Researcher: The target is an SCP2 domain-containing protein from Oceanospirillaceae, or possibly one domain of it. The site is a largely helical surface, with hydrophobic side chains bordered by basic ones, and the starting design is an 86-residue minibinder.

Target sequence: MLSRKFHRAAGDRLVKLPEKITRYTPDFILEQVIASALNHLLGKELSAGELDFLERKLATVNIRDLNFSFTVTAYDKRIKVMIPAQISEVTLRTDQQSLLEMLHNEVDPDTLFFQRRLLITGNTELGLYLKNFIDSLELMGRIPAPVMKLISRIHKQSQKSL

Starting binder: MIIILIDNKDIIKVYDDDDDYFVPDGDEDEEEQKEKARKWTKKNGYDLDDEGIDIVLFSAYLYEFAGFTPEQIKEGLLILMKRMAE

How do they fit together?

Modeller: Every structure and outcome here is a computed prediction, with no experiment behind it. The binder's second helix lays Phe58, Tyr61, Leu62 and Phe65 against a hydrophobic stretch that includes the target's Leu14, Leu17, Ile21, Ile29 and Val33. Its third helix covers the target's Tyr24, Pro26 and Phe28.

Researcher: Is the E51R+E86L variant worth pursuing for binding?

Modeller: No, it is predicted to bind far worse than the start, with no reliable pose. The binder's Glu51, in the second helix, forms a salt bridge with the target's Lys20, and arginine would put like charges together. That is a plausible cause, though the edit at the binder's terminal Glu86, which has no steady contact, may contribute.

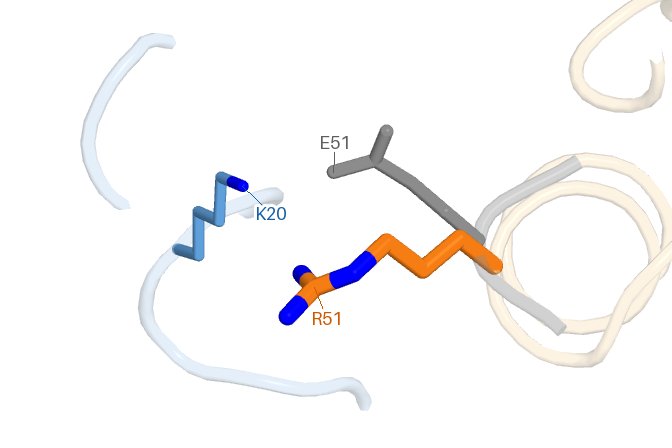
E51R laid onto the earlier pose near the target's Lys20, with the old side chain gray, the new one orange and target residues blue. Only one of the repeated predictions is pictured each time, with dashes for its possible hydrogen bonds; the discussion ignores those that don't recur across predictions.

Researcher: Should I expect D50E+Q72K to leave binding intact, or change it?

Modeller: Change it, for the better, according to the prediction, so this becomes the running best. The binder's position 50 has no steady contact as either acid. In its third helix, Gln72 grazes the target's Phe28 and Gln32, while Lys72 grazes only Phe28. These contacts don't explain the gain, and neither edit can be credited alone.

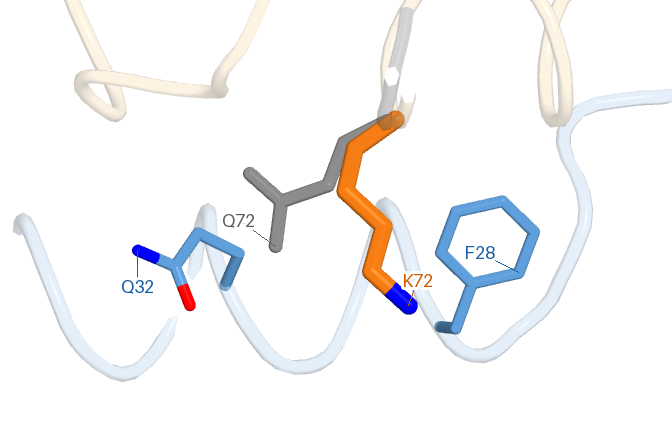
Q72K with the target's Phe28 and Gln32.

Researcher: How is binding affected by A66G+E75L?

Modeller: Very negatively in the model, which cannot place the binder with confidence. The binder's Ala66 rests against the target's Gln32 and Val33 and makes a backbone hydrogen bond to Gln32, while its Glu75 lies against the target's Phe28. Glycine removes a methyl group and may loosen the second helix. Leucine looks reasonable beside an aromatic ring, but its own effect is hidden in the pair.

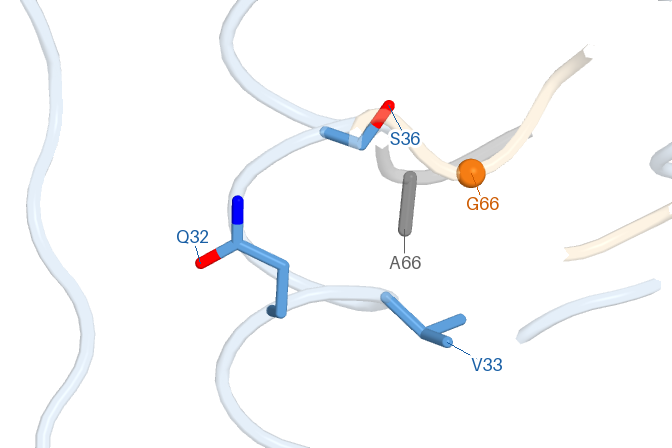
A66G laid onto the earlier pose, with the target's Gln32, Val33 and Ser36.

Researcher: Would you expect I55V+G67I to loosen the binder's hold?

Modeller: Yes, the predicted hold loosens greatly, and no dependable pose remains. The binder's Ile55 touches the target's Ile21, and valine has one carbon less to offer. The binder's Gly67 makes no steady contact, but it sits in the loop after the second helix, where a branched residue could strain the turn. Either might be responsible.

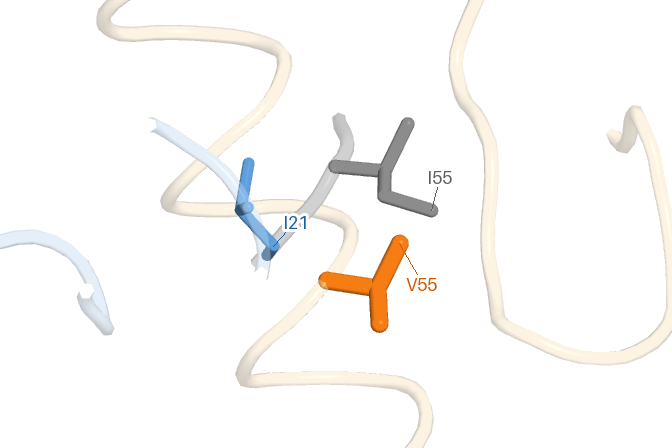
I55V laid onto the earlier pose beside the target's Ile21.

Researcher: D25S+L62E: good idea or bad idea for binding?

Modeller: Bad idea; computed binding drops sharply and the pose is uncertain. The binder's Asp25, in a loop, only brushes the target's Ala9 and Arg13, whereas its Leu62 nestles against the target's Leu14 and Ile29. Burying a carboxylate among hydrocarbons is costly, so I suspect L62E, although it isn't isolated.

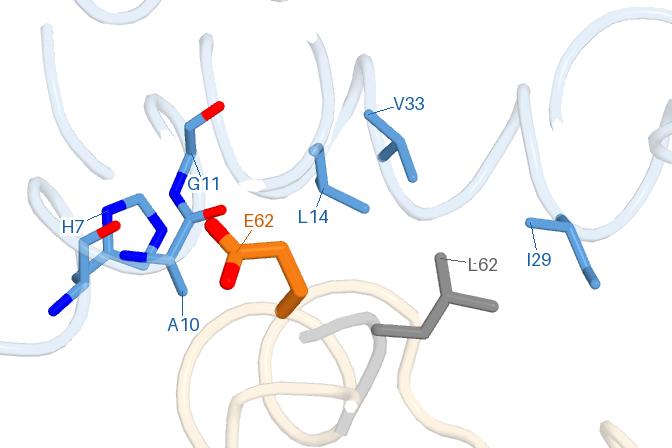
L62E laid onto the earlier pose, with target residues including Leu14, Ile29 and Val33.

Researcher: Is F65V neutral as far as binding goes?

Modeller: No, it is predicted to be detrimental, leaving no trustworthy pose. The binder's Phe65 fits among the target's His7, Ala10, Gly11, Leu14, Val33, Ala37 and Val147, with backbone hydrogen bonds to His7 and Ser36. Valine is hydrophobic too, but probably too short to fill that space. As a single edit, this points to Phe65 itself mattering.

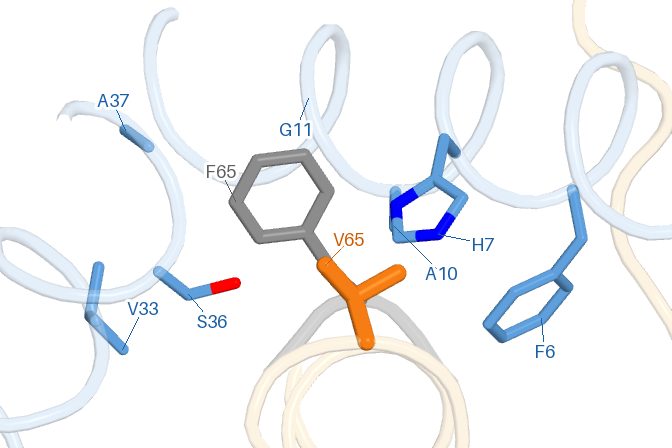
F65V with target residues including His7, Ala10, Val33 and Ala37.

Researcher: Is F58M+A66G worth pursuing?

Modeller: No, it is expected to bind far worse, and its placement is unresolved. The binder's Phe58 lies against the target's Leu14, Leu17, Ile21 and Thr25, and flexible methionine may replace a flat ring poorly. But A66G again removes the methyl beside the target's Gln32 and Val33, so the blame can't be divided.

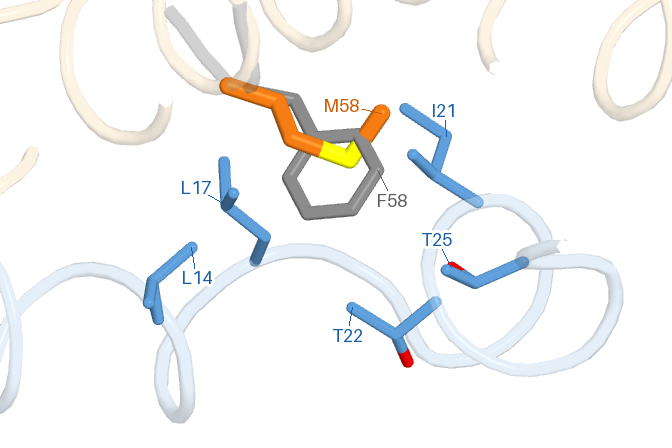
F58M laid onto the earlier pose, with target residues including Leu14, Leu17, Ile21 and Thr25.

Researcher: Would R83Q leave binding intact, or change it?

Modeller: Change it, much for the worse, with no convincing pose predicted. The binder's Arg83, in the third helix, hydrogen-bonds to the backbone of the target's Tyr24 and lies along Tyr24 and Pro26. Glutamine can donate hydrogen bonds, but it is shorter and uncharged, so it probably can't do both jobs.

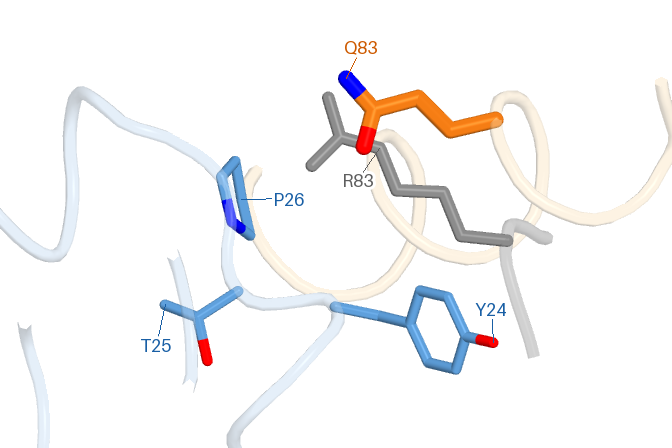
R83Q laid onto the earlier pose, with the target's Tyr24, Thr25 and Pro26.

Researcher: What does G76Q do to binding?

Modeller: It harms predicted binding badly, and the model settles on no pose. The binder's Gly76, also in the third helix, makes only glancing contact with the target's Pro26, Phe28 and Ile29. Having no side chain may be what lets the helix come so close, and glutamine would crowd the gap.

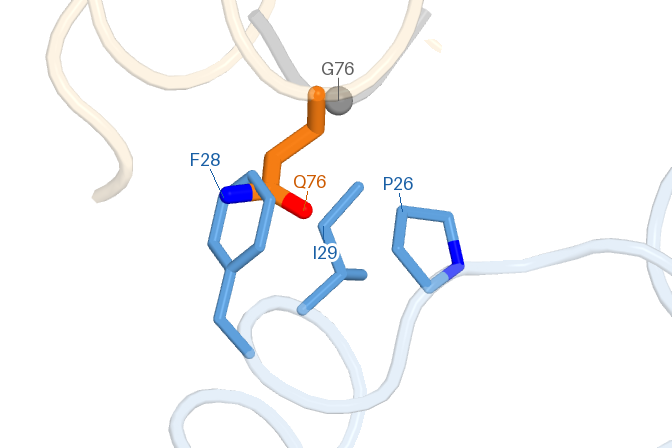
G76Q laid onto the earlier pose, with the target's Pro26, Phe28 and Ile29.

Researcher: Would you expect E51M+F58M to loosen the hold?

Modeller: Yes, it loosens a great deal in the prediction, with no firm pose. The binder gives up both the charge that pairs with the target's Lys20 and the ring against its Leu14, Leu17 and Ile21. Both variants containing F58M fare badly, which is suggestive, but each carries another edit at the interface.

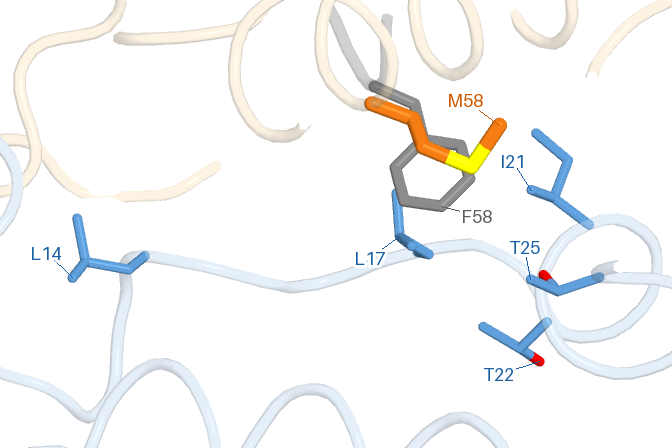
F58M with target residues including Leu14, Leu17 and Ile21.

Researcher: Is D27N a good or a bad idea?

Modeller: A bad one; modelled binding drops. The binder's Asp27, in a loop, has no steady contact, and Asn27 just brushes the target's Lys149. The pose shifts: the binder's Leu80 gains the target's Thr25, but its Glu28 loses a backbone hydrogen bond to Arg13, Asp54 leaves Ile21, and Phe58 leaves Leu14. Those losses may account for the drop, though why this edit moves the binder is unclear.

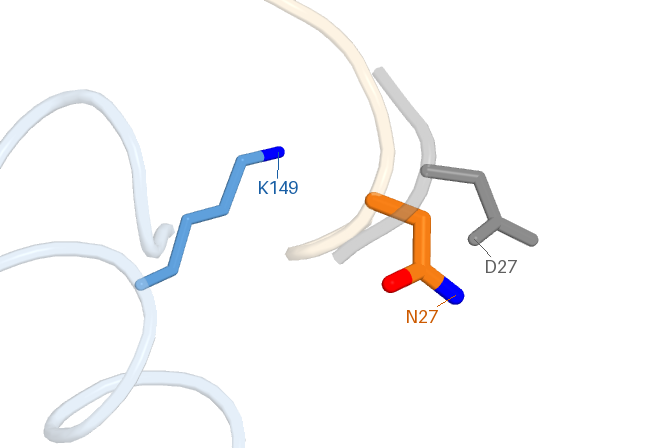
D27N near the target's Lys149, with the old binder laid onto the new pose.

Researcher: Is D54I+L57I a neutral change?

Modeller: No, the prediction is detrimental, and the binder's position becomes doubtful. In the second helix, the binder's Asp54 touches the target's Pro18 and Ile21, and its Leu57 skims the target's Leu17. Isoleucine might seem to suit those neighbours, so the contacts don't explain the loss. Two added beta-branched residues could strain the helix, or the acid may be useful.

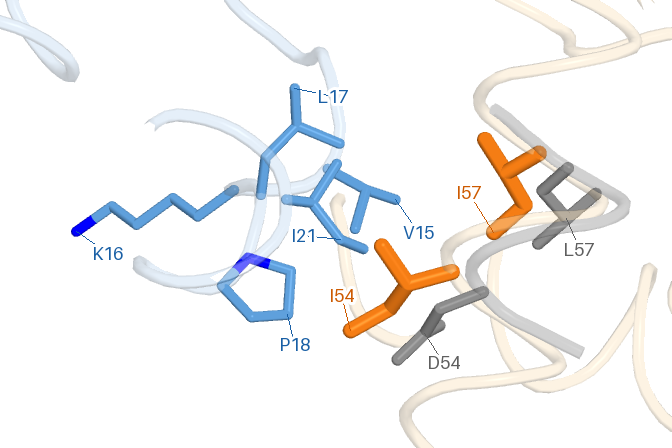
D54I+L57I with target residues including Leu17, Pro18 and Ile21.

Researcher: Is the F58Y variant worth pursuing?

Modeller: Yes, it is predicted to bind far better and becomes the running best. The binder's Tyr58 keeps the target's Leu14 and Leu17, trades Ile21 and Thr25 for Leu150, and hydrogen-bonds to Arg153. The pose shifts, and the binder's Glu30 gains a salt bridge to Arg153 while its Glu51 lies against Lys20.

There are costs. The binder's Lys34 nears the like-charged target Arg13, its Glu28 loses the backbone hydrogen bond there, and its Asp54 leaves Pro18 and Ile21, pairing with Arg13 instead. I infer that the ring preserves hydrophobic packing while the hydroxyl anchors a better arrangement.

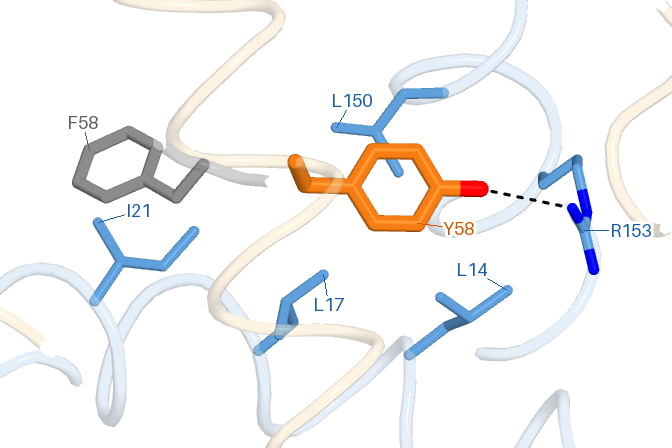
F58Y with the target's Leu14, Leu17, Ile21, Leu150 and Arg153, the old binder laid onto the new pose.

Researcher: Should I expect D54E+L80I to preserve binding, or change it?

Modeller: Change it, for the better, in the model, making this the running best. The binder's Glu54 keeps the salt bridge to the target's Arg13, and its Ile80 touches the target's Tyr24 as leucine does. A longer acid may reach more comfortably, or isoleucine may fit more snugly, but the unchanged partners don't tell us which edit helps.

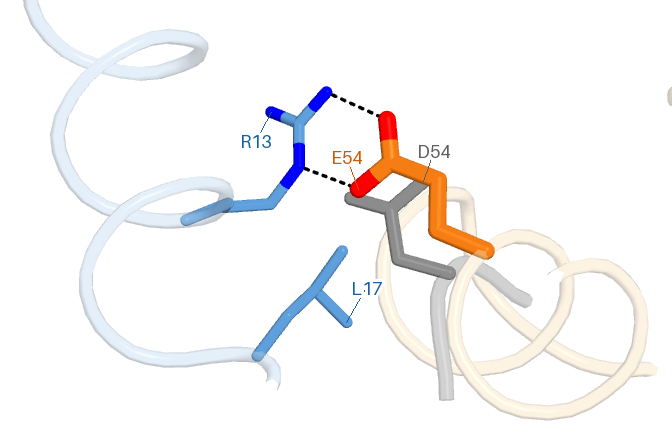
D54E with the target's Arg13 and Leu17.

Researcher: How does E51Y+M84R affect binding?

Modeller: The predicted effect is strongly negative. The binder's Glu51 lies against the target's Arg13 and Lys20, whereas Tyr51 touches Ile21. The pose shifts, and the binder's Glu50 also loses Arg13. Its position 84 contacts the target's Tyr24 as either methionine or arginine. Removing an acid and adding a base probably suits this basic surface poorly. All three replacements of Glu51 fare badly, though always with a second edit.

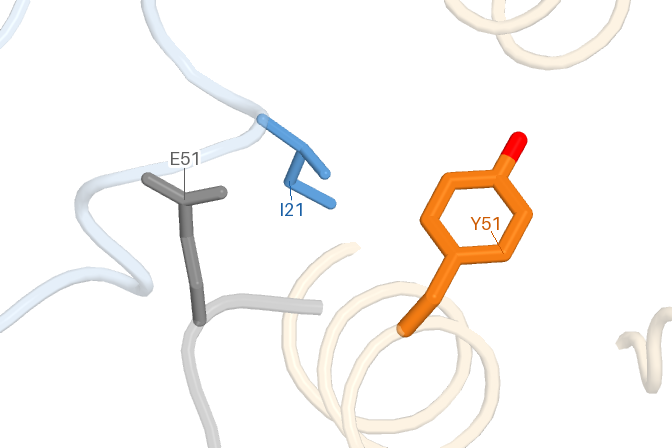
E51Y beside the target's Ile21, with the old binder laid onto the new pose.

Researcher: Would you expect F68I to loosen the hold?

Modeller: Yes, the computed hold weakens. The binder's Phe68, in the loop between the second and third helices, presses on the target's Gln32 and Val33, while isoleucine hardly reaches those or Ile29. The binder's Tyr63 gains packing and a hydrogen bond with the target's Thr25, and its Phe65 gains Val147. However, Phe65 loses His40 and Leu41, and the binder's Tyr61 loses Pro146. The ring seems to help seat the neighbouring helix.

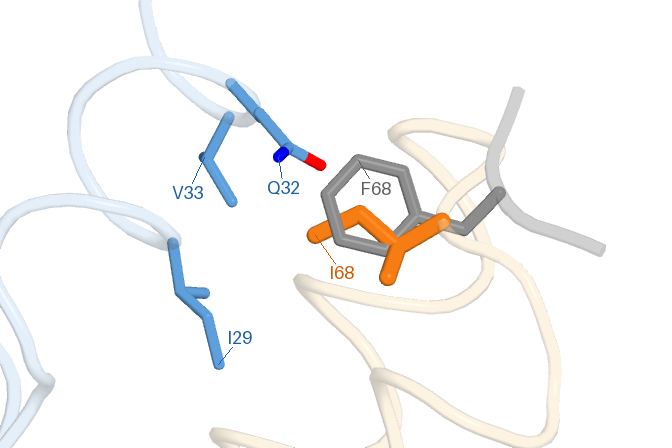
F68I with the target's Ile29, Gln32 and Val33.

Researcher: Which design is best overall?

Modeller: The one carrying D50E+D54E+F58Y+Q72K+L80I. It is predicted to bind far better than the start, with a confidently modelled interface.

Final binder: MIIILIDNKDIIKVYDDDDDYFVPDGDEDEEEQKEKARKWTKKNGYDLDEEGIEIVLYSAYLYEFAGFTPEKIKEGLLIIMKRMAE

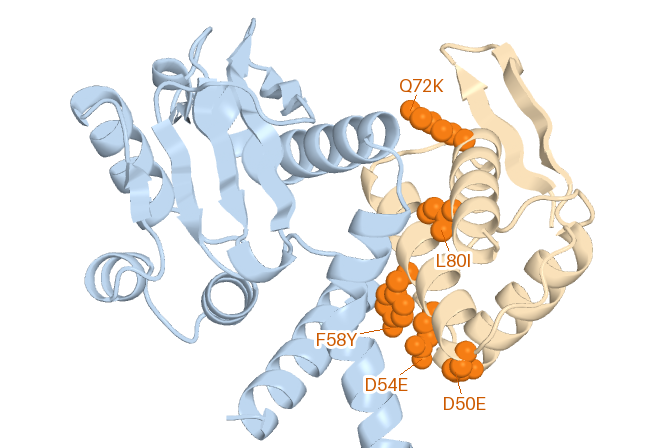
The final complex, with the target pale blue, the binder pale orange and side chains that differ from the start as orange spheres.

Researcher: What does this target want from a binder?

Modeller: The predictions favor an aromatic, hydrophobic face edged with acids. The binder's Tyr58 lies against the target's Leu17 and Leu150, its Phe65 against Ala37, His40, Leu41 and Pro144, and its Phe68 against Gln32 and Val33. Single edits support all three, as they do the binder's long Arg83 at the target's Tyr24 and its tiny Gly76.

With less direct evidence, they favor hydrophobic side chains at binder positions 55, 62 and 80, alanine at 66, and acids at 30, 51 and 54, facing the target's Arg153, Lys20 and Arg13. They argue against shrinking the rings, crowding position 76, burying a charge at 62 or removing acids near the target's basic residues. Even the binder's Asp27, which has no steady contact in the early pose, is predicted to be worth keeping.